Shaping an antibody against a FeoA-like domain

Our target was a ferrous iron transporter FeoA-like domain-containing protein from Gammaproteobacteria, with this sequence: MTLWEIRNKQSVLIDSLDPNLMPAVFDRLNEMGFAAGQSILCLRRSPLKGPLVLQVGDCVYSLEQSIANHINISAA

The starting binder was an antibody Fv, with these variable domains: VH: EVQLVESGGGLVQPGGSLRLSCAASGFTDEIYVIHWVRQAPGKGLEWVASIISLTGRTSYADSVKGRFTISADTSKNTAYLQMNSLRAEDTAVYYCARVPVELNPQAFDYWGQGTLVTVSS VL: DIQMTQSPSSLSASVGDRVTITCRASQSIGSMLAWYQQKPGKAPKLLIYSASSLYSGVPSRFSGSRSGTDFTLTISSLQPEDFATYYCQQNYPFSPGKRTFGQGTKVEIK

Co-folded model of the target and the binder:
């Protein structure tokens, strides 16, 4: 399951990042808090396959499908 | 047009209380993060507190934890900072800043004008 | 807590000068750093986010760079409207809600 499959108001845990991501993208996602064991809350799915709006700790991020598809999740 | 307006500043004695408001207008998204940042006269910027509007998740600087409470009323597009047990070192201009989600916001792109709080005998 | 050490605390410069301002983080923050400009009696204004990304409407003479935990704001050719105080701010998510600022750099007319 990838983060793109998260539903509105659902909480999930980050399992892993796709190891085939470019190293810079991989590192940036970790810096933003997308790391194994981190809890993520979906605040909103934007319409027309627009970005996810996510709570990560004290931060809120907007994340496009092309990135969210490379983030593996498990049930919280 | 996007605007943030702080209000509620004033003169208060040590040990007193004051409630600041941050009224937002022109924003179209109900999901945002509000921050309070203060600046003592002639000094630098100090982050104080944050709240995520939809969930009510909060965070505080150690210097204010237990004395200040941040809250939000999304129906009024307003955030509040309740300041209790005020000390002279809390004297500052208090700014609110709002971080909307349209950009991958890792910084404060919208700020209010500030409201002055003076804590003095 | 993450400490941000900003230098210099002040500098004097002339219009047309190249100005550099530095911040050092006490631990790795990746690229999670912003730069702000503040004029007297006004709220801060965002210049740079994510260490090097220019905020919309900010002149291209402003730039940011990172080398490890060292961050630099550069003004390539100082203009009269650039005399102000500049602050860096870390936005690292693993230090929750603690958006630590540098102490500021005042850029004055020489």
């Amino acid at each position: 399951m990838t983060l793109w499959e998260i539903r509105n108001k659902q909480s999930v845990l980050i399992d892993s990042l796709d190891p085939n991501l470019m190293p810079a993208v991989f590192d940036r996602l970790n810096e933003m808090g997308f790391a194994a064991g981190q809890s993520i809350l979906c605040l909103r799915r934007s319409p027309l396959k627009g970005p996810l709006v996510l709570q990560v700790g004290d931060c809120v991020y907007s994340l496009e499908q092309s990135i969210a598809n490379h983030i593996n999740i498990s049930a919280a | 047009e996007v605007q943030l307006v702080e209000s509620g500043g004033g003169l208060v004695q040590p040990g007193g209380s004051l409630r600041l408001s941050c009224a937002a207008s022109g924003f179209t998204d109900e999901i945002y993060v509000i921050h309070w940042v203060r600046q003592a006269p002639g000094k630098g910027l100090e982050w104080v507190a944050s709240i995520i509007s939809l969930t009510g998740r909060t965070s505080y600087a150690d210097s204010v934890k237990g004395r200040f409470t941040i809250s939000a009323d999304t129906s009024k597009n307003t955030a509040y900072l309740q300041m209790n047990s005020l000390r002279a070192e809390d004297t500052a201009v208090y700014y609110c800043a709002r971080v909307p989600v349209e950009l991958n916001p890792q910084a404060f792109d919208y700020w209010g004008q500030g409201t002055l709080v003076t804590v003095s005998s | 807590d993450i400490q941000m050490t900003q230098s210099p605390s002040s500098l004097s410069a002339s219009v047309g000068d190249r100005v550099t301002i530095t911040c050092r983080a006490s631990q790795s923050i990746g690229s999670m750093l912003a730069w702000y400009q503040q004029k007297p009696g006004k709220a801060p204004k965002l210049l740079i986010y994510s260490a090097s990304s220019l905020y919309s409407g900010v002149p291209s003479r402003f730039s940011g760079s990172r080398s490890g935990t060292d961050f630099t704001l550069t003004i390539s050719s100082l203009q009269p409207e650039d005399f102000a105080t500049y602050y860096c701010q870390q936005n690292y998510p693993f230090s929750p809600g603690k958006r630590t600022f540098g102490q500021g750099t005042k850029v004055e007319i020489k």

The site centred on target strands carrying Leu43, Arg44, Val53, Gln55 and Cys59 through Leu63, with Gly57 and Asp58 in a turn and a helix bearing Arg28, Glu31 and Met32 alongside. Binder residues are labelled HC or LC, for heavy or light chain, and numbered sequentially along each; unlabelled residues are the target's. Every structure and every verdict on binding came from computation, not measurement. Each mutant was built on and compared with the current lead, initially the starting Fv.

We began in the third heavy-chain loop with HC Asn104 to Met. The asparagine had hydrogen-bonded to the backbone of Ser62. With this mutation, the binder was expected to bind less tightly. Methionine rested against Met32 but could not make that bond, and in this setting the exchange apparently did not pay.

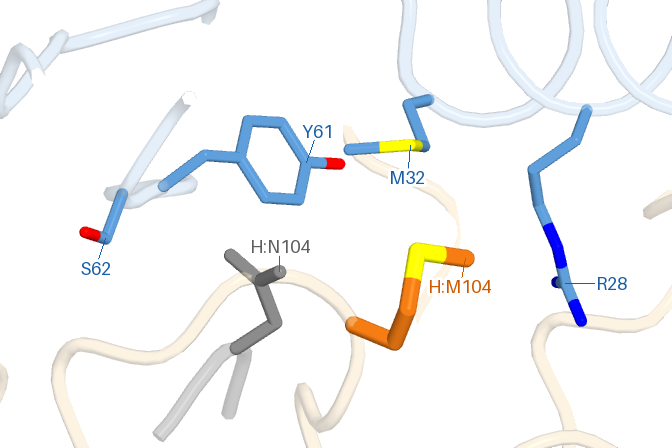
HC Asn104 to Met near Arg28, Met32, Tyr61 and Ser62, with the old side chain gray, the new one orange and target residues blue. Dashes in these pictures mark polar contacts in a single prediction; some don't hold up in repeat predictions, and the text doesn't count them.

The next mutant combined HC Ile31 to Met, HC Arg57 to Pro and LC Tyr92 to Leu. The isoleucine had packed against Leu43, Arg44 and Val53, the arginine had engaged Gln55 and Gly57 and formed a salt bridge with Asp58, and the tyrosine had grazed Glu31. This set was flagged for a possible large loss of affinity. All three replacements made only glancing contact, and the salt bridge from HC Asp29 to Arg44 also broke. Removing the positive charge beside Asp58 was a plausible cause, though it was not tested alone.

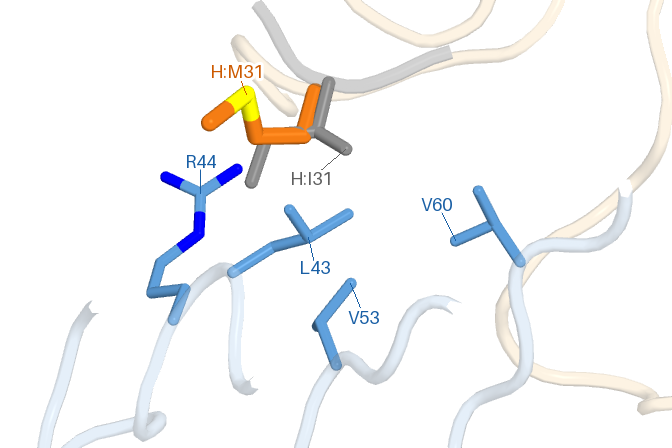
HC Ile31 to Met, with Leu43, Arg44, Val53 and Val60.

Then came HC Leu54 to Trp, at a residue that lay against Leu43. Following this mutation, predicted binding was weaker. Tryptophan kept that contact and also reached Arg44, so the contacts did not explain the loss.

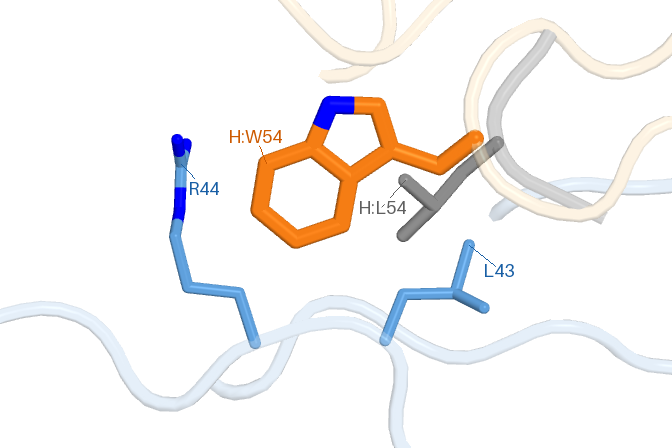
HC Leu54 to Trp beside Leu43 and Arg44.

In the third light-chain loop we tried LC Pro96 to Asn, where the proline had only brushed Asp58. With asparagine, the binder was expected to bind more tightly, and this became the current lead. Its backbone now hydrogen-bonded to Asp58, plausibly helped by the amide hydrogen that proline lacks. The first heavy-chain loop shifted too: HC Glu30 took over the Arg44 salt bridge, and HC Tyr32 settled on Val53 and Val60 as HC Ile31 left Leu43 and Arg44.

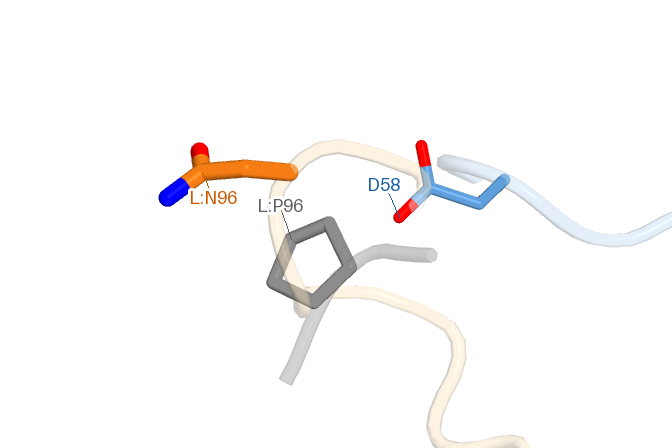
LC Pro96 to Asn next to Asp58.

Nearby we tested LC Pro93 to Leu. This proline sat against Cys59 and shared a backbone hydrogen bond with Asp58. The flag here was a possible steep drop in affinity. Leucine reached Met32, Gly33, Val56 and Cys59, but the hydrogen bond went, as did the contact of HC Tyr32 with Val60. The bulkier side chain may have pushed the loop out of position.

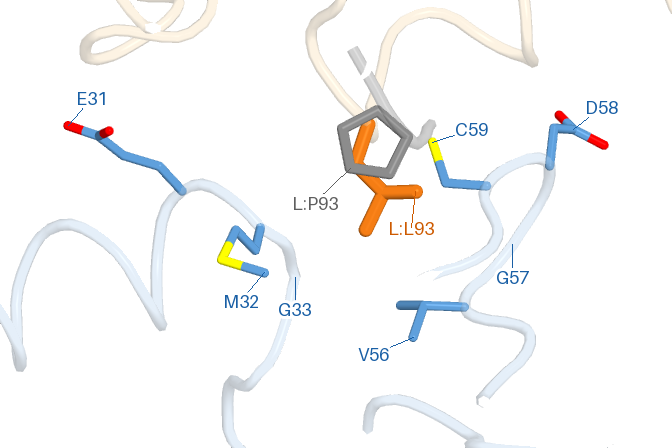
LC Pro93 to Leu among Glu31, Met32, Gly33, Val56, Asp58 and Cys59.

Another mutant carried HC Val101 to Ile, HC Asn104 to Met and HC Gln106 to Asn. In the current lead, the valine touched Val60 and Ser62, the asparagine lay on Met32 and Tyr61 while bonding to the Ser62 backbone, and the glutamine lay on Cys59 and Tyr61 while bonding to the Val60 backbone. Following these mutations, modelled binding weakened. Isoleucine added Val53, Tyr61 and a backbone bond with Ser62, but methionine found no stable partner and the shorter HC Asn106 kept only Cys59. Those losses probably outweighed the gain.

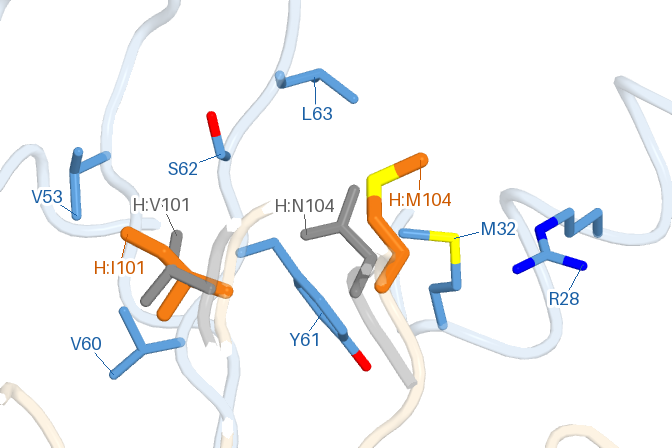
HC Val101 to Ile and HC Asn104 to Met, with Met32, Val53, Val60, Tyr61 and Ser62.

We next took LC Pro93 to Ala, again replacing the residue that met Asp58 and Cys59. With alanine, the binder was expected to bind less tightly. The backbone bond survived, but packing on Cys59 did not, and HC Tyr32 again left Val60. Since smaller and larger side chains both fared worse, proline's compact, rigid ring seemed to suit this spot.

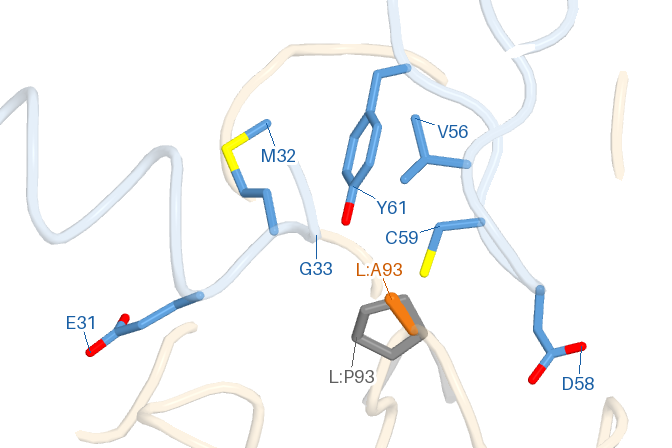
LC Pro93 to Ala near Met32, Gly33, Asp58 and Cys59.

LC Gly97 to Glu altered a residue whose backbone bonded to Asp58. It was flagged for a possible large affinity loss. Glutamate made no lasting target contact, and the first heavy-chain loop reverted to its starting contacts. An acid near Asp58 would likely be repelled, and the loop may also have needed glycine's backbone freedom.

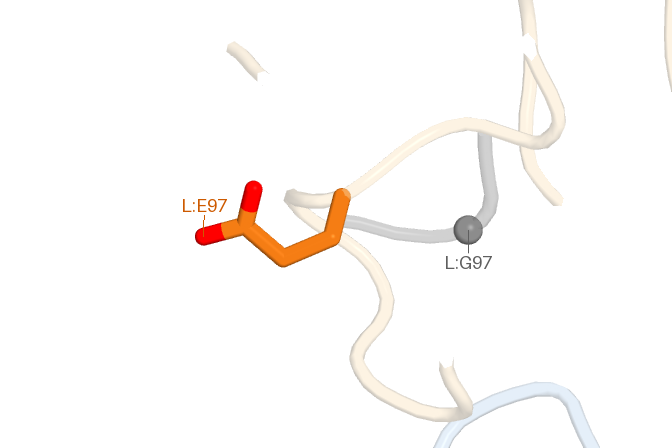
LC Gly97 to Glu, with the old binder overlaid on the new pose and no target residue close enough to draw.

We then combined LC Ser31 to Arg, LC Asn91 to Tyr, LC Tyr92 to Gly and LC Pro93 to Gln. The serine's backbone had bonded to Glu31, the asparagine had grazed Cys59, the tyrosine had skimmed Glu31, Asp58 and Cys59, and the proline had held Asp58 and Cys59. Following these mutations, predicted binding was much weaker. Arginine kept the backbone bond and glycine brushed Glu31, but LC Tyr91 and LC Gln93 came away from the target, and the first heavy-chain loop reverted. Losing the proline probably contributed, given the single mutants there.

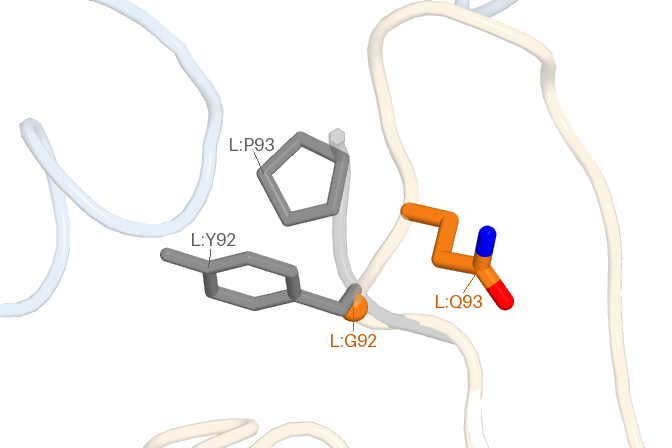
LC Pro93 to Gln and LC Tyr92 to Gly, with the old binder overlaid on the new pose and no target residue in drawing range.

The following mutant joined HC Leu54 to Ile, LC Tyr92 to Phe and LC Arg99 to Lys. The leucine and tyrosine had only light contacts, the former with Leu43 and the latter with Glu31, Asp58 and Cys59, while the arginine bonded to the Asp58 backbone. With these substitutions, the binder was expected to bind far less tightly. Isoleucine packed on Leu43, but phenylalanine brushed only Glu31, lysine lost the hydrogen bond, and the first heavy-chain loop reverted once more. Conservative changes had apparently unsettled the pose, though none could be singled out.

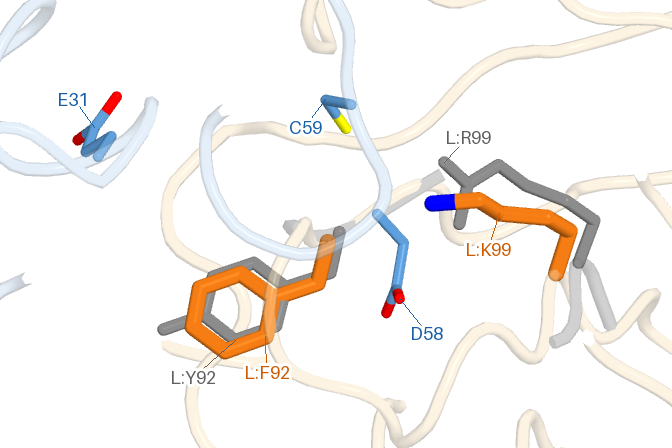
LC Arg99 to Lys and LC Tyr92 to Phe, with Glu31, Asp58 and Cys59.

Next were HC Val101 to Ile, LC Ser50 to Tyr and LC Asn91 to Met. The valine had rested on Val60 and Ser62, while the serine and asparagine just reached Arg28 and Cys59, respectively. The trio was flagged for a possible affinity gain and became the current lead. Isoleucine added Val53 and a backbone bond with Ser62, tyrosine packed against Arg28, and methionine still only grazed Cys59. HC Leu103 moved onto Met32, Tyr61 and Leu63 as HC Asn104 withdrew. Fuller coverage of nonpolar surface was a likely reason, with the credit undivided among the mutations.

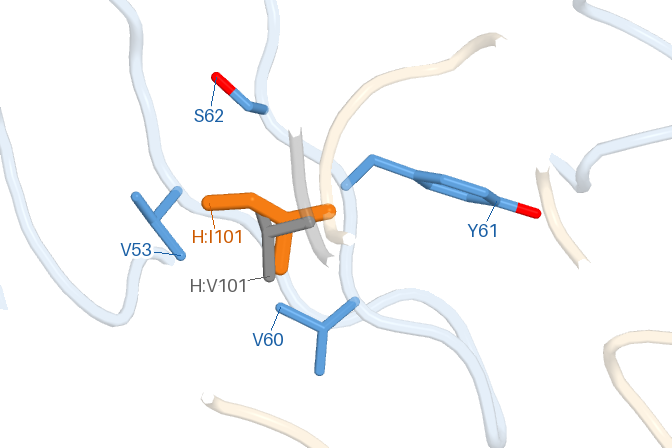
HC Val101 to Ile against Val53, Val60, Tyr61 and Ser62.

On that background we made HC Asn104 to Met, HC Pro105 to Phe, LC Phe94 to Gln and LC Arg99 to Gly. Neither heavy-chain residue had a stable target contact by then; LC Phe94 lay on Gly33, Gln38 and Gly57, and LC Arg99 skimmed Asp58 and Cys59. Following these mutations, predicted binding was stronger, and this became the current lead. Methionine took over from HC Leu103, packing on Met32, Leu63 and Ile67 with its backbone bonded to Arg28. The new phenylalanine and glutamine touched only lightly, and glycine had no steady partner, while the second heavy-chain loop gained contacts with Gln55, Gly57 and Asp58. Methionine had featured in losing mutants earlier, but now it displaced no hydrogen bond, and its altered neighbours may have helped it into the hydrophobic patch.

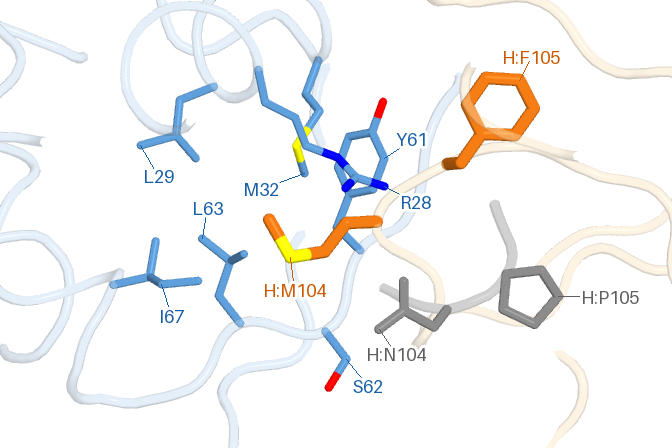
HC Asn104 to Met and HC Pro105 to Phe near Arg28, Met32, Tyr61, Leu63 and Ile67, with the old binder overlaid on the new pose.

HC Thr55 to Ser changed a residue hydrogen-bonded to Gln55. With serine, the binder was expected to bind about as tightly, and the lead stayed as it was. The bond persisted, suggesting that the hydroxyl mattered more than threonine's methyl group.

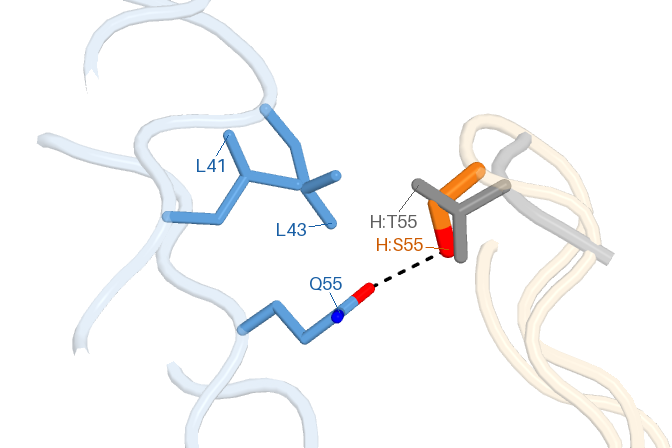
HC Thr55 to Ser beside Leu41, Leu43 and Gln55.

We then joined HC Thr55 to Ser with HC Gln106 to Asn and LC Gln94 to Phe. The threonine bonded to Gln55, HC Gln106 held Cys59, Tyr61 and the Val60 backbone, and LC Gln94 brushed Gly33. The flag was a possible severe loss of affinity. Serine kept its bond and phenylalanine packed on Gly33 and Gln38, but asparagine lost hold of the target and HC Met104 left Ile67. Asparagine was probably too short to reach the strand, though that change was never isolated.

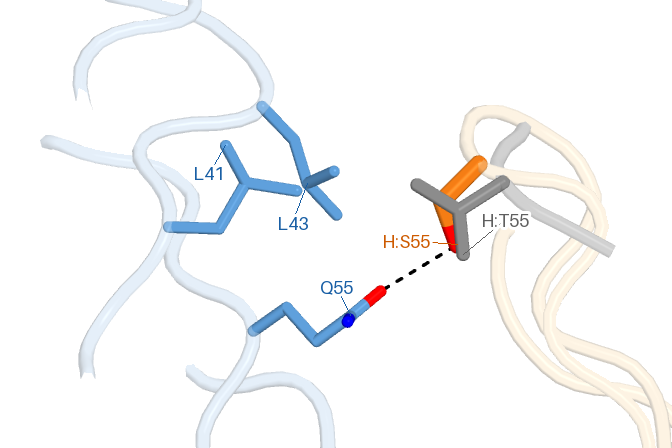
HC Thr55 to Ser in the combined mutant, with Leu41, Leu43 and Gln55.

A further mutant had HC Val33 to Tyr, LC Tyr92 to Phe and LC Pro93 to Asn. The valine had packed on Val60, the tyrosine had grazed Glu31, and the proline by now rested on Glu31 and Met32. Following these mutations, modelled binding was far weaker. The new tyrosine only skimmed Asp58 through Val60, phenylalanine still grazed Glu31, and asparagine lay on Cys59. HC Arg57 left Gly57 and HC Met104 left Met32. Crowding near Val60 and loss of the proline could both have contributed.

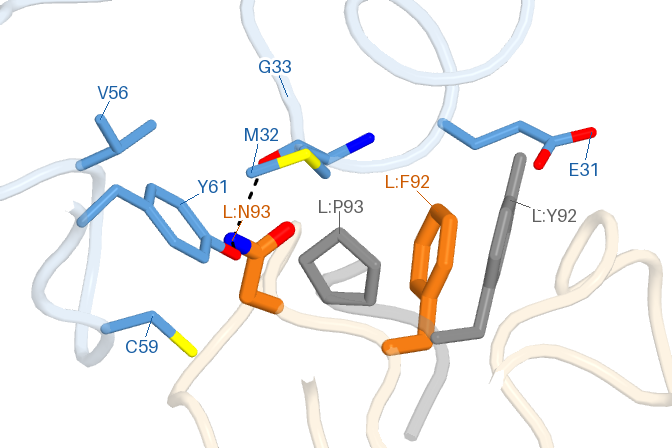
LC Pro93 to Asn and LC Tyr92 to Phe near Glu31, Met32, Gly33 and Cys59.

We also tested LC Gln94 to Phe alone, where glutamine had lightly touched Gly33. With phenylalanine restored, the binder was expected to bind less tightly. The ring packed against Gly33, so lost contact was not the explanation; a polar side chain may simply have suited this edge better.

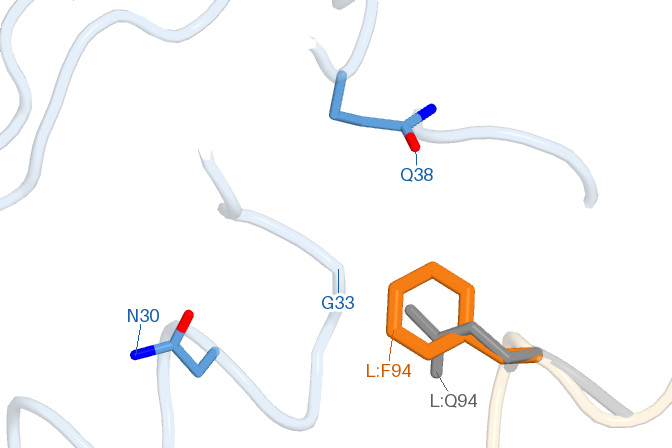
LC Gln94 to Phe near Asn30, Gly33 and Gln38.

The best design overall therefore carried HC Ile101, HC Met104 and HC Phe105, together with LC Tyr50, LC Met91, LC Gln94, LC Asn96 and LC Gly99. It had a confidently modelled interface and was predicted to bind far better than the start.

Its sequence was: VH: EVQLVESGGGLVQPGGSLRLSCAASGFTDEIYVIHWVRQAPGKGLEWVASIISLTGRTSYADSVKGRFTISADTSKNTAYLQMNSLRAEDTAVYYCARVPIELMFQAFDYWGQGTLVTVSS VL: DIQMTQSPSSLSASVGDRVTITCRASQSIGSMLAWYQQKPGKAPKLLIYYASSLYSGVPSRFSGSRSGTDFTLTISSLQPEDFATYYCQQMYPQSNGKGTFGQGTKVEIK

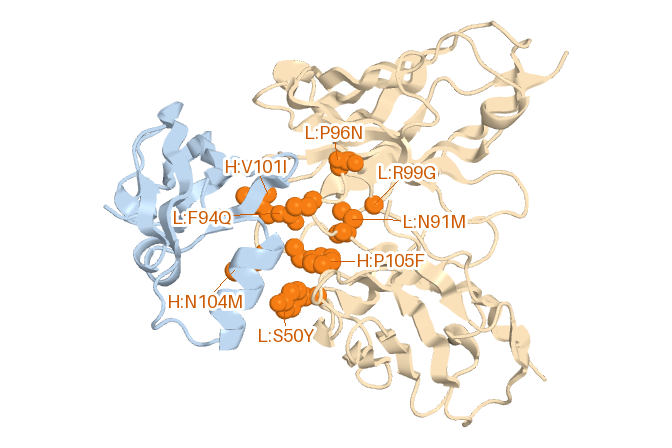
The whole final complex, with the target pale blue, the binder pale orange and side chains that differ from the start as orange spheres.

So what did this target want? The predictions favored hydrophobic cover for Val53 and Val60, supplied by HC Tyr32, HC Val33, HC Ile52 and HC Ile101, and a flexible nonpolar side chain, HC Met104, on Met32, Leu63 and Ile67, provided the surrounding loop suited it. Along the strand, they favored a backbone bond from HC Ile101 to Ser62 and the reach of HC Gln106 to the Val60 backbone. Around that core, the preferred design matched HC Glu30 to Arg44, HC Arg57 to Asp58 and a small hydroxyl side chain at HC position 55 to Gln55, while LC Tyr50 lay on Arg28 and bonded to Glu31.

In the third light-chain loop, the predictions favored keeping LC Pro93 and LC Gly97, with asparagine at 96 and glutamine at 94. They counselled against an acid near Asp58, tryptophan at HC position 54 and, less certainly, shortening HC Gln106. Extra contact alone was no guarantee of better predicted binding, especially when it cost a backbone hydrogen bond.